Designing a minibinder against pleckstrin homology domain-containing family J member 1

The binder covers a broad surface on pleckstrin homology domain-containing family J member 1, running from a helix near the N terminus, across strands and loops, to a long helix and the segment beyond it. The binder itself has 87 residues in four helices.

Target sequence: MRYNERELLSLSRQPAEKAAEILMRVPKKGSVLKKRLVKLVVNFLFYFRTDEAEPIGALLLEHCRITKEEENVFSISFIEEPERKYCFECDSEEQCQEWIEALKRASYEFMRRSLIFYRNEIQKMTGKDPLEQFGISEEARFQLASHKQ

Starting binder: QSFKEILEKLLDELIKIPKAIIKAIKNLSKEERKKLKKKFKKEFGDNFQEYMKKYFKNGMKNYSKKLSKKYKIVQLLFEKIFFLLSQ

The two are predicted to dock like this:
Amino acid sequence: MRYNERELLSLSRQPAEKAAEILMRVPKKGSVLKKRLVKLVVNFLFYFRTDEAEPIGALLLEHCRITKEEENVFSISFIEEPERKYCFECDSEEQCQEWIEALKRASYEFMRRSLIFYRNEIQKMTGKDPLEQFGISEEARFQLASHKQ
Amino acid sequence: QSFKEILEKLLDELIKIPKAIIKAIKNLSKEERKKLKKKFKKEFGDNFQEYMKKYFKNGMKNYSKKLSKKYKIVQLLFEKIFFLLSQ
């Protein structure tokens, strides 16, 4: 998703929770690793050309998987298109692990994990799925459960 | 589809699901609530609520009034869950 909204531009200027210049490749034919300023703000990962104030793009960390690919390398993919990976090569394994942990904590998946946990534990205690009992649709229940941590 | 529409859909689902969980928790005994609280603490740690408050506060600061209101509602629902588990 290209960054083209005034609110996203303003958000990209806020203090980052984490930022670094690392190599990045977007899942586009012919794309190669390029040095980018990568900046985590709330639940968005912005990426910029180095020395430019406006972002090239932003990733909303929703329905996404953060995967360790190899030494120094992690990827972000979205569940509906798992073959389309945004790849990041860090300067060190330590930096790579730090990015993975920060991104996992910034995603909406953390909230989802907590809700799945409550649903599962209540079902164990009572024998009833609380989401079904209290009217959450089959589609919503499926979407909540479809992302594996 | 704009990021606002994606976030609105996400937050609408994150409002409905905690509401259902709250209703179910109200039907649990005091001992069941205590057990659930202990298990949650073991899985997610002691500072989960503070982490979630920081997360929602930052989001509310930077989004439109409509989105910020939805973030606030989700935050309050999670706080209600923790309150009930302490009863």

Every structure and effect on binding here is a prediction model's presumably reasonable guess, and none is measured. Each variant is made from the best design so far, the incumbent, and compared with it. Replacements are always in the binder, and the partners they touch belong to the target.

Variant 1. Y55I replaces a helix 3 tyrosine that hydrogen-bonds to target N43 and lies against Y108 and M111. Predicted binding is about the same, so the starting design stays. Isoleucine only grazes the target, which suggests that the tyrosine's contacts are dispensable in this setting.

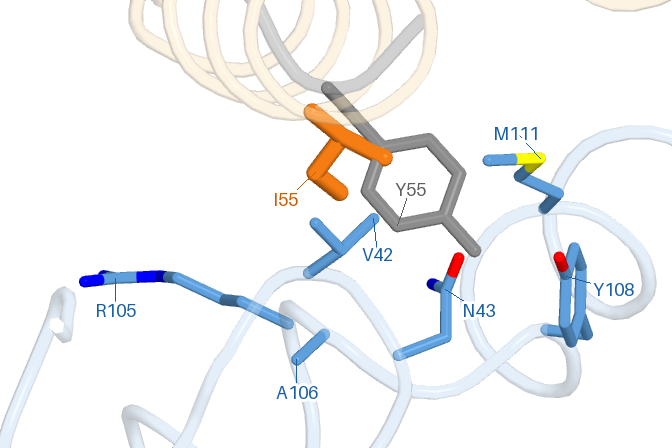
Y55I is shown with the old side chain in gray, the new one in orange, and target residues including N43, Y108 and M111 in blue. Here and below, any dashes link polar atoms that lie close in one sampled model; some don't hold up in repeat predictions, and the text doesn't count them.

Variant 2. In F3Y/K4M/F82L, the original F3 rests on target E7, L8 and F44, K4 forms a salt bridge with E7, and F82 brushes Y118. The set is predicted to leave binding essentially unchanged and is dropped. The new tyrosine sits on target Y3, L8 and F44, while methionine touches E7 without a charge pair. One aromatic ring can apparently stand in for the other.

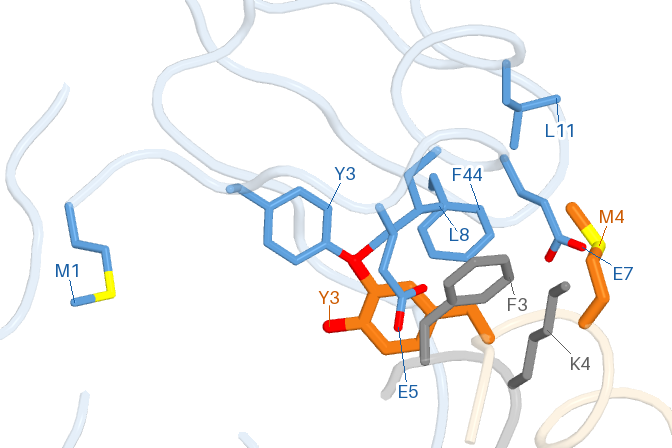
F3Y/K4M is shown with target Y3, E7, L8 and F44.

Variant 3. L10I/P18L alters helix 1, where L10 meets target E62 and Y108 and P18 meets L115. Modelled binding holds level, and the incumbent remains. Both new side chains keep the same partners, probably because both remain nonpolar.

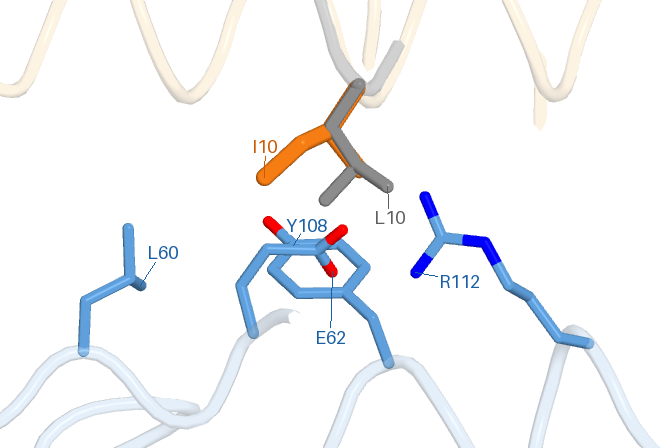
L10I appears beside target L60, E62, Y108 and R112.

Variant 4. L10I/E43Q/F48V changes the same leucine, a glutamate paired with target R113, and a ring lying on F110 and S114. No real change in binding is predicted, and nothing is kept. Glutamine loses the salt bridge but still touches F117, and valine reaches only F110. A new bridge from binder E13 to target R112 may offset those losses.

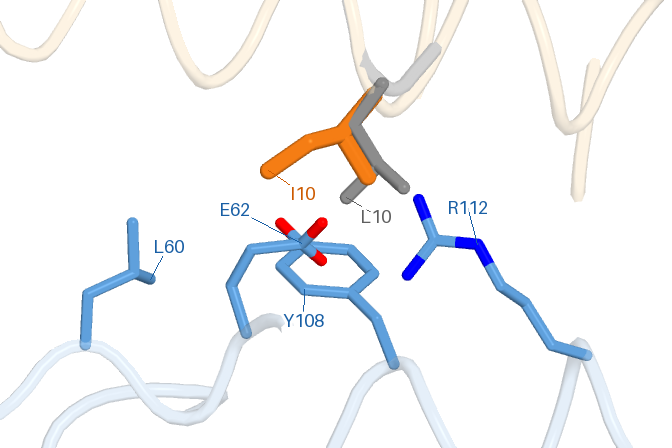
Target L60, E62, Y108 and R112 surround L10I.

Variant 5. F40V/F78W changes two rings facing the target's long helix: F40 on S114, F117 and Y118, and F78 on M111 and L115. The pair is predicted to strengthen binding and enters the incumbent. Valine keeps F117 and Y118, while tryptophan extends its position's reach to Y118. Shrinking one side chain may make room for the other, though neither is tested alone.

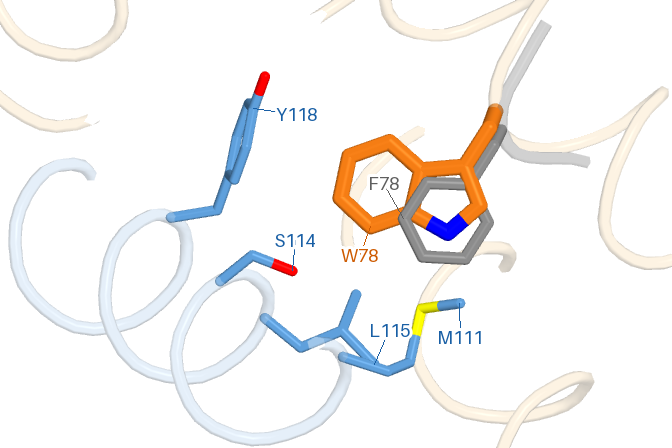
F78W is drawn with target M111, S114, L115 and Y118.

Variant 6. I17Q/L36F/I81E replaces aliphatic residues on three helices: I17 against target L115, L131 and L144, L36 against E121, I122 and M125, and I81 against Y118. Binding is predicted to weaken greatly, and the variant is discarded. The binder shifts, glutamine leaves L115 and L144, and glutamate has no lasting partner, although phenylalanine adds Y118. Polar groups on a greasy surface are a plausible cause, as is crowding by the ring.

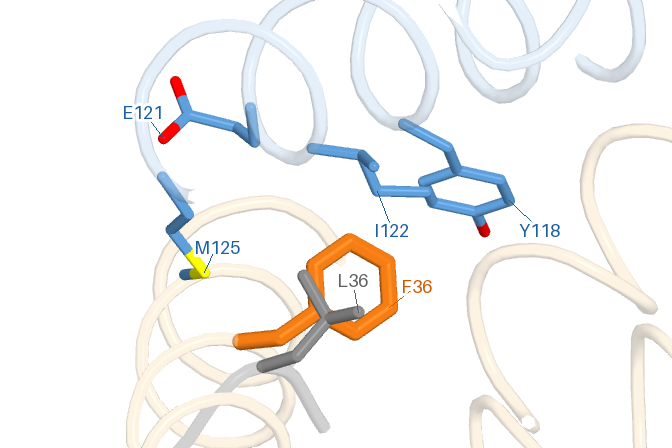
L36F is shown near target Y118, E121, I122 and M125, with the old binder overlaid on the new pose.

Variant 7. N62V replaces a helix 3 asparagine that touches target V42 in the incumbent. This single replacement is predicted to strengthen binding and is carried forward. Valine nestles among L11, Q14, V41 and V42, and its compact, branched shape probably suits this largely nonpolar patch.

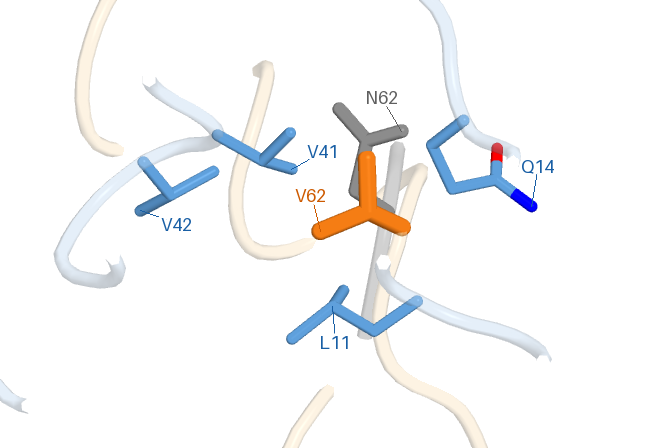
N62V sits among target L11, Q14, V41 and V42.

Variant 8. I6E/L10E/N58R changes I6, which touches target Y3, L10, which lies on E62 and Y108, and N58, which hydrogen-bonds to E17. The prediction is for much weaker binding, so the incumbent stands. Binder R58 forms a salt bridge with target E17, and E10 forms one with R112, but E10 also lies near the negative E62. Binder E6 hardly reaches the target. Lost nonpolar packing and charge repulsion may outweigh the new pairs.

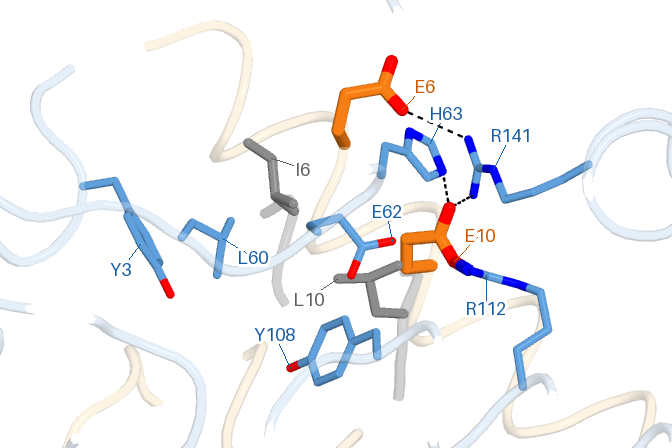
I6E/L10E is shown with target Y3, E62, H63, Y108 and R112.

Variant 9. V62N/V74T/W78F reverses two earlier replacements and alters V74, which has no stable target partner. Beforehand, V62 occupies the patch around target V42, and W78 covers L115 and Y118. The combination is predicted to weaken binding sharply and is set aside. Asparagine retains only V42, and phenylalanine trades Y118 for M111. Reduced packing is a likely cause, but the threonine may also contribute.

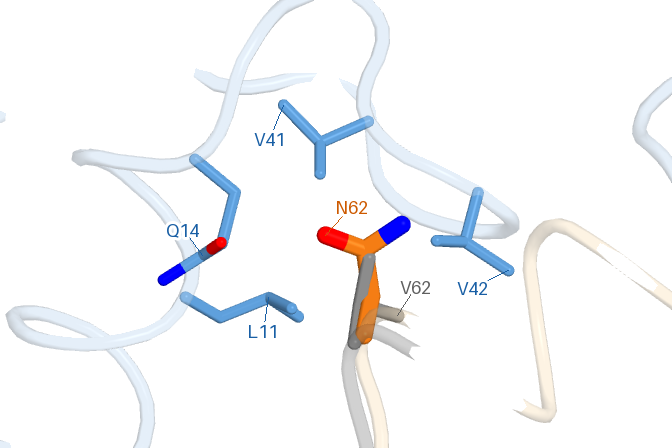
V62N appears with target L11, Q14, V41 and V42.

Variant 10. L10E/F56L replaces the leucine on target E62 and Y108 and a ring on M111. Predicted binding weakens greatly, and neither replacement is kept. Binder L56 still meets M111, but E10 hydrogen-bonds to H63, and the binder moves, taking its F3 off target E7, L8 and F44. The glutamate, shared with variant 8, is the likelier cause.

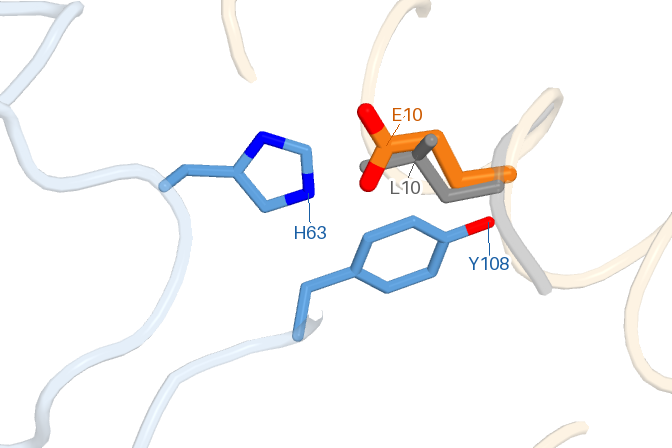
L10E is shown by target H63 and Y108, with the old binder superimposed on the new pose.

Variant 11. In I17M/E32Q/F44M, the original I17 contacts target L115, L131 and I136, E32 skims M125, and binder F44 lies across F110, S114 and F117. These replacements are predicted to weaken binding and are dropped. Binder M17 exchanges I136 for I116, Q32 settles on M125, and M44 keeps the ring's partners. The contacts do not explain the loss, though methionine's flexibility might.

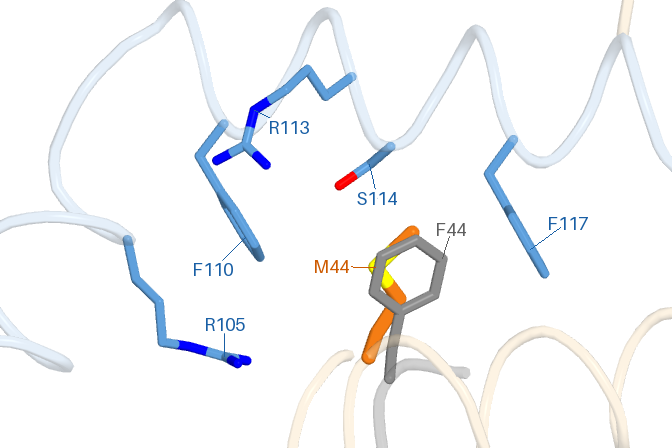
F44M is drawn against target R105, F110, S114 and F117.

Variant 12. I25W enlarges a helix 1 residue that only brushes target I122. A large weakening of binding is predicted, leaving the incumbent in place. Tryptophan makes no better contact, yet the binder shifts and its distant F3 leaves target E7, L8 and F44. The bulky ring may disturb the packing of the binder's own helices.

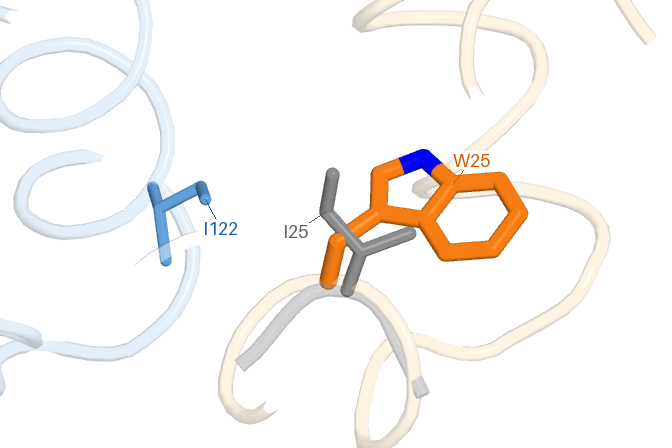
I25W is shown near target I122, with the old binder overlaid on the new pose.

Variant 13. L10E now comes alone, replacing the leucine against target E62 and Y108. It is predicted to weaken binding greatly and is not adopted. Glutamate gains a hydrogen bond to Y108 and a salt bridge with R112, but binder F3 again loses its patch. The charge seems to favor partners that draw helix 1 out of place, which could also account for variants 8 and 10.

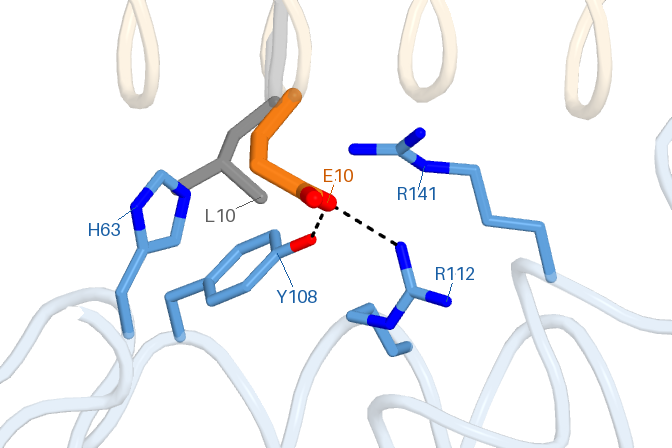
L10E appears with target H63, Y108, R112 and R141, with the old binder laid over the new pose.

Variant 14. L10I/Y51F/V62N changes that leucine, the valine beside target V41 and V42, and a tyrosine hydrogen-bonded to the backbone of R105 and A106. Binding is predicted to stay about level, and the incumbent is retained. Isoleucine keeps E62 and Y108, while phenylalanine loses the hydrogen bonds but still lies on R105 and F110. Asparagine here reaches L11 and Q14 as well as V42, unlike in variant 9, which may explain why it is tolerated.

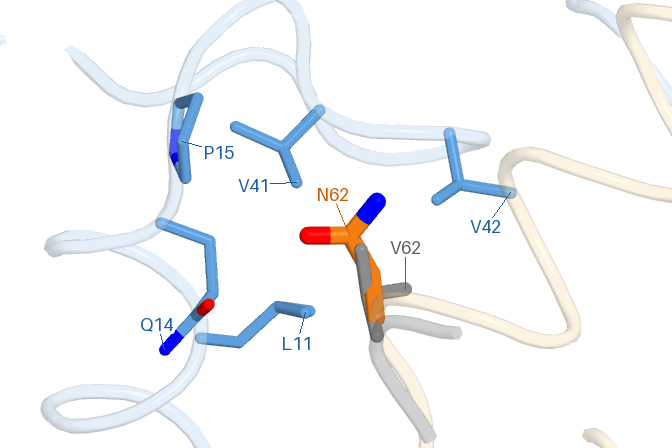
Target L11, Q14, P15, V41 and V42 frame V62N.

Variant 15. F3R replaces the ring seated among target Y3, E7, L8 and F44. Modelled binding weakens severely, so phenylalanine stays. Arginine turns elsewhere, forming a salt bridge with target E80 and hydrogen bonds to the backbone of L60 and E62. These polar links apparently cannot make up for vacating a site that accepts phenylalanine or tyrosine.

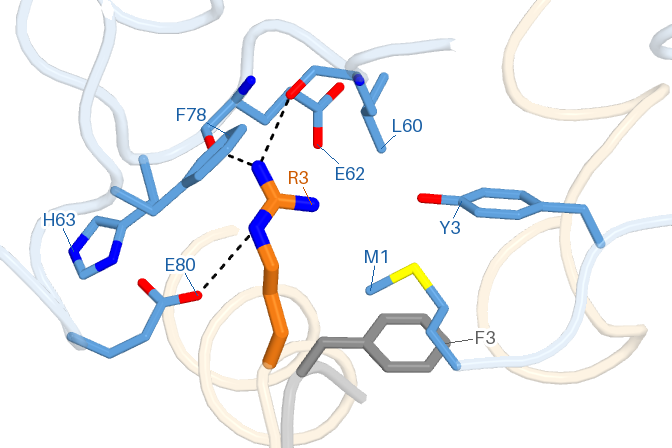
F3R is shown with target Y3, L60, E62, F78 and E80, with the old binder superimposed on the new pose.

Variant 16. F44R/F48Y/V62L alters two binder rings that share target F110 and S114, plus the valine among L11, Q14, V41 and V42. Together they are predicted to weaken binding greatly, and all are discarded. Arginine loses the old ring's contact with F117, tyrosine adds a hydrogen bond to S114, and leucine touches only V42. Either charge on the aromatic surface or a poorly fitting leucine could be responsible.

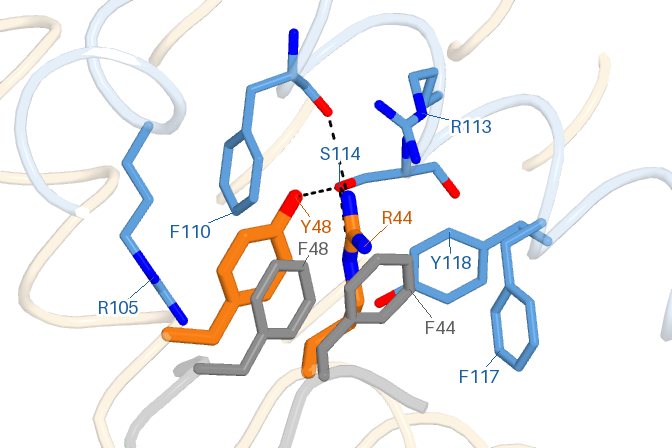
F44R/F48Y is drawn with target F110, R113, S114, F117 and Y118.

Variant 17. L36K/E43K/F44M changes helix 2, where L36 meets target E121, I122 and M125, E43 pairs with R113, and binder F44 covers F110, S114 and F117. Predicted binding is far weaker, and the incumbent holds. The binder cannot be placed reliably, so its new contacts are unknown. Lysine may be repelled by target R113 or be costly to bury against I122.

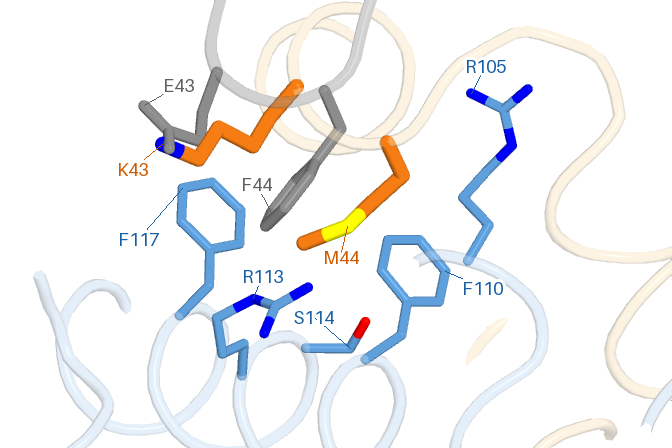
E43K/F44M appears with target F110, R113, S114 and F117.

Variant 18. In K16E/N58R/K80E, the original K16 grazes target I136, N58 hydrogen-bonds to E17, and K80 has no consistent partner. The set is predicted to strengthen binding and joins the incumbent. Arginine forms a salt bridge with E17 and a hydrogen bond to the backbone of P15, while the glutamates make little or no contact. The arginine is a plausible source of the gain, perhaps masked by L10E in variant 8, but the change in overall charge may also matter.

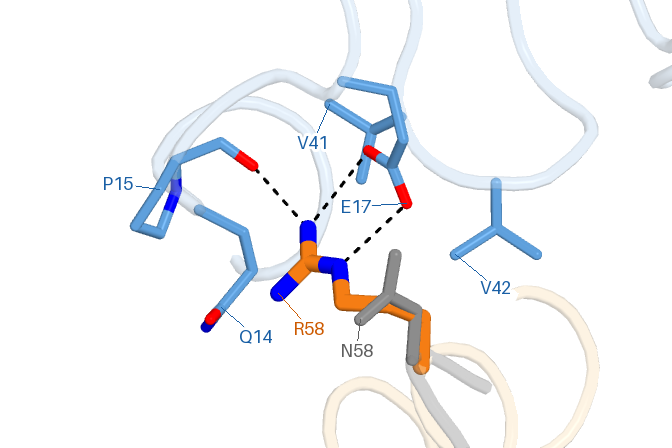
N58R is shown beside target Q14, P15, E17, V41 and V42.

The best design overall is variant 18, which carries K16E/F40V/N58R/N62V/F78W/K80E. It is predicted to bind far more strongly than the starting design, and its interface is modelled with confidence.

Final binder: QSFKEILEKLLDELIEIPKAIIKAIKNLSKEERKKLKKKVKKEFGDNFQEYMKKYFKRGMKVYSKKLSKKYKIVQLLWEEIFFLLSQ

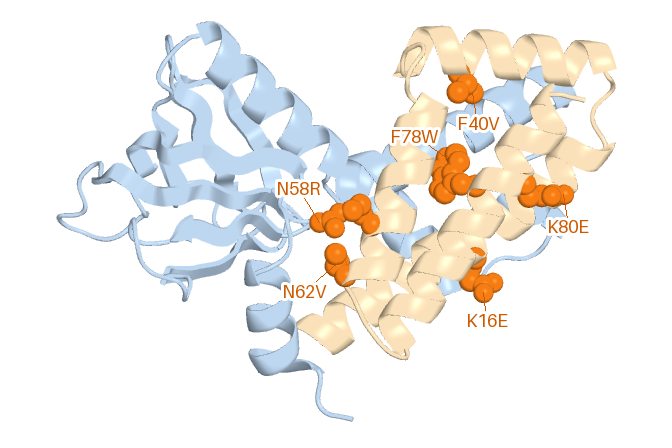
The whole final complex shows the target in pale blue and the binder in pale orange, with side chains that differ from the start as orange spheres.

The predictions favor a binder that lays nonpolar side chains along the target's long helix. Binder L14, I17, I21, L36, F44 and F48 cover the stretch from target Y108 to I122, and the small V40 and large W78 are favored as a pair around Y118. At the other end, binder position 3 does best with an aromatic ring against target L8 and F44, and position 10 with leucine or isoleucine against E62 and Y108. Valine is favored at position 62, by target L11 and V42, although asparagine is tolerated in one combination. Charge seems best placed at the rim, as with binder R58 opposite target E17.

The clearest things to avoid, each predicted to weaken binding greatly on its own, are glutamate at binder position 10, arginine at 3 and tryptophan at 25. Polar or charged side chains at 17, 36, 44 and 81 also look unfavorable, though only from combined replacements. On this surface, the predictions favor adding a salt bridge only where the nonpolar packing stays intact.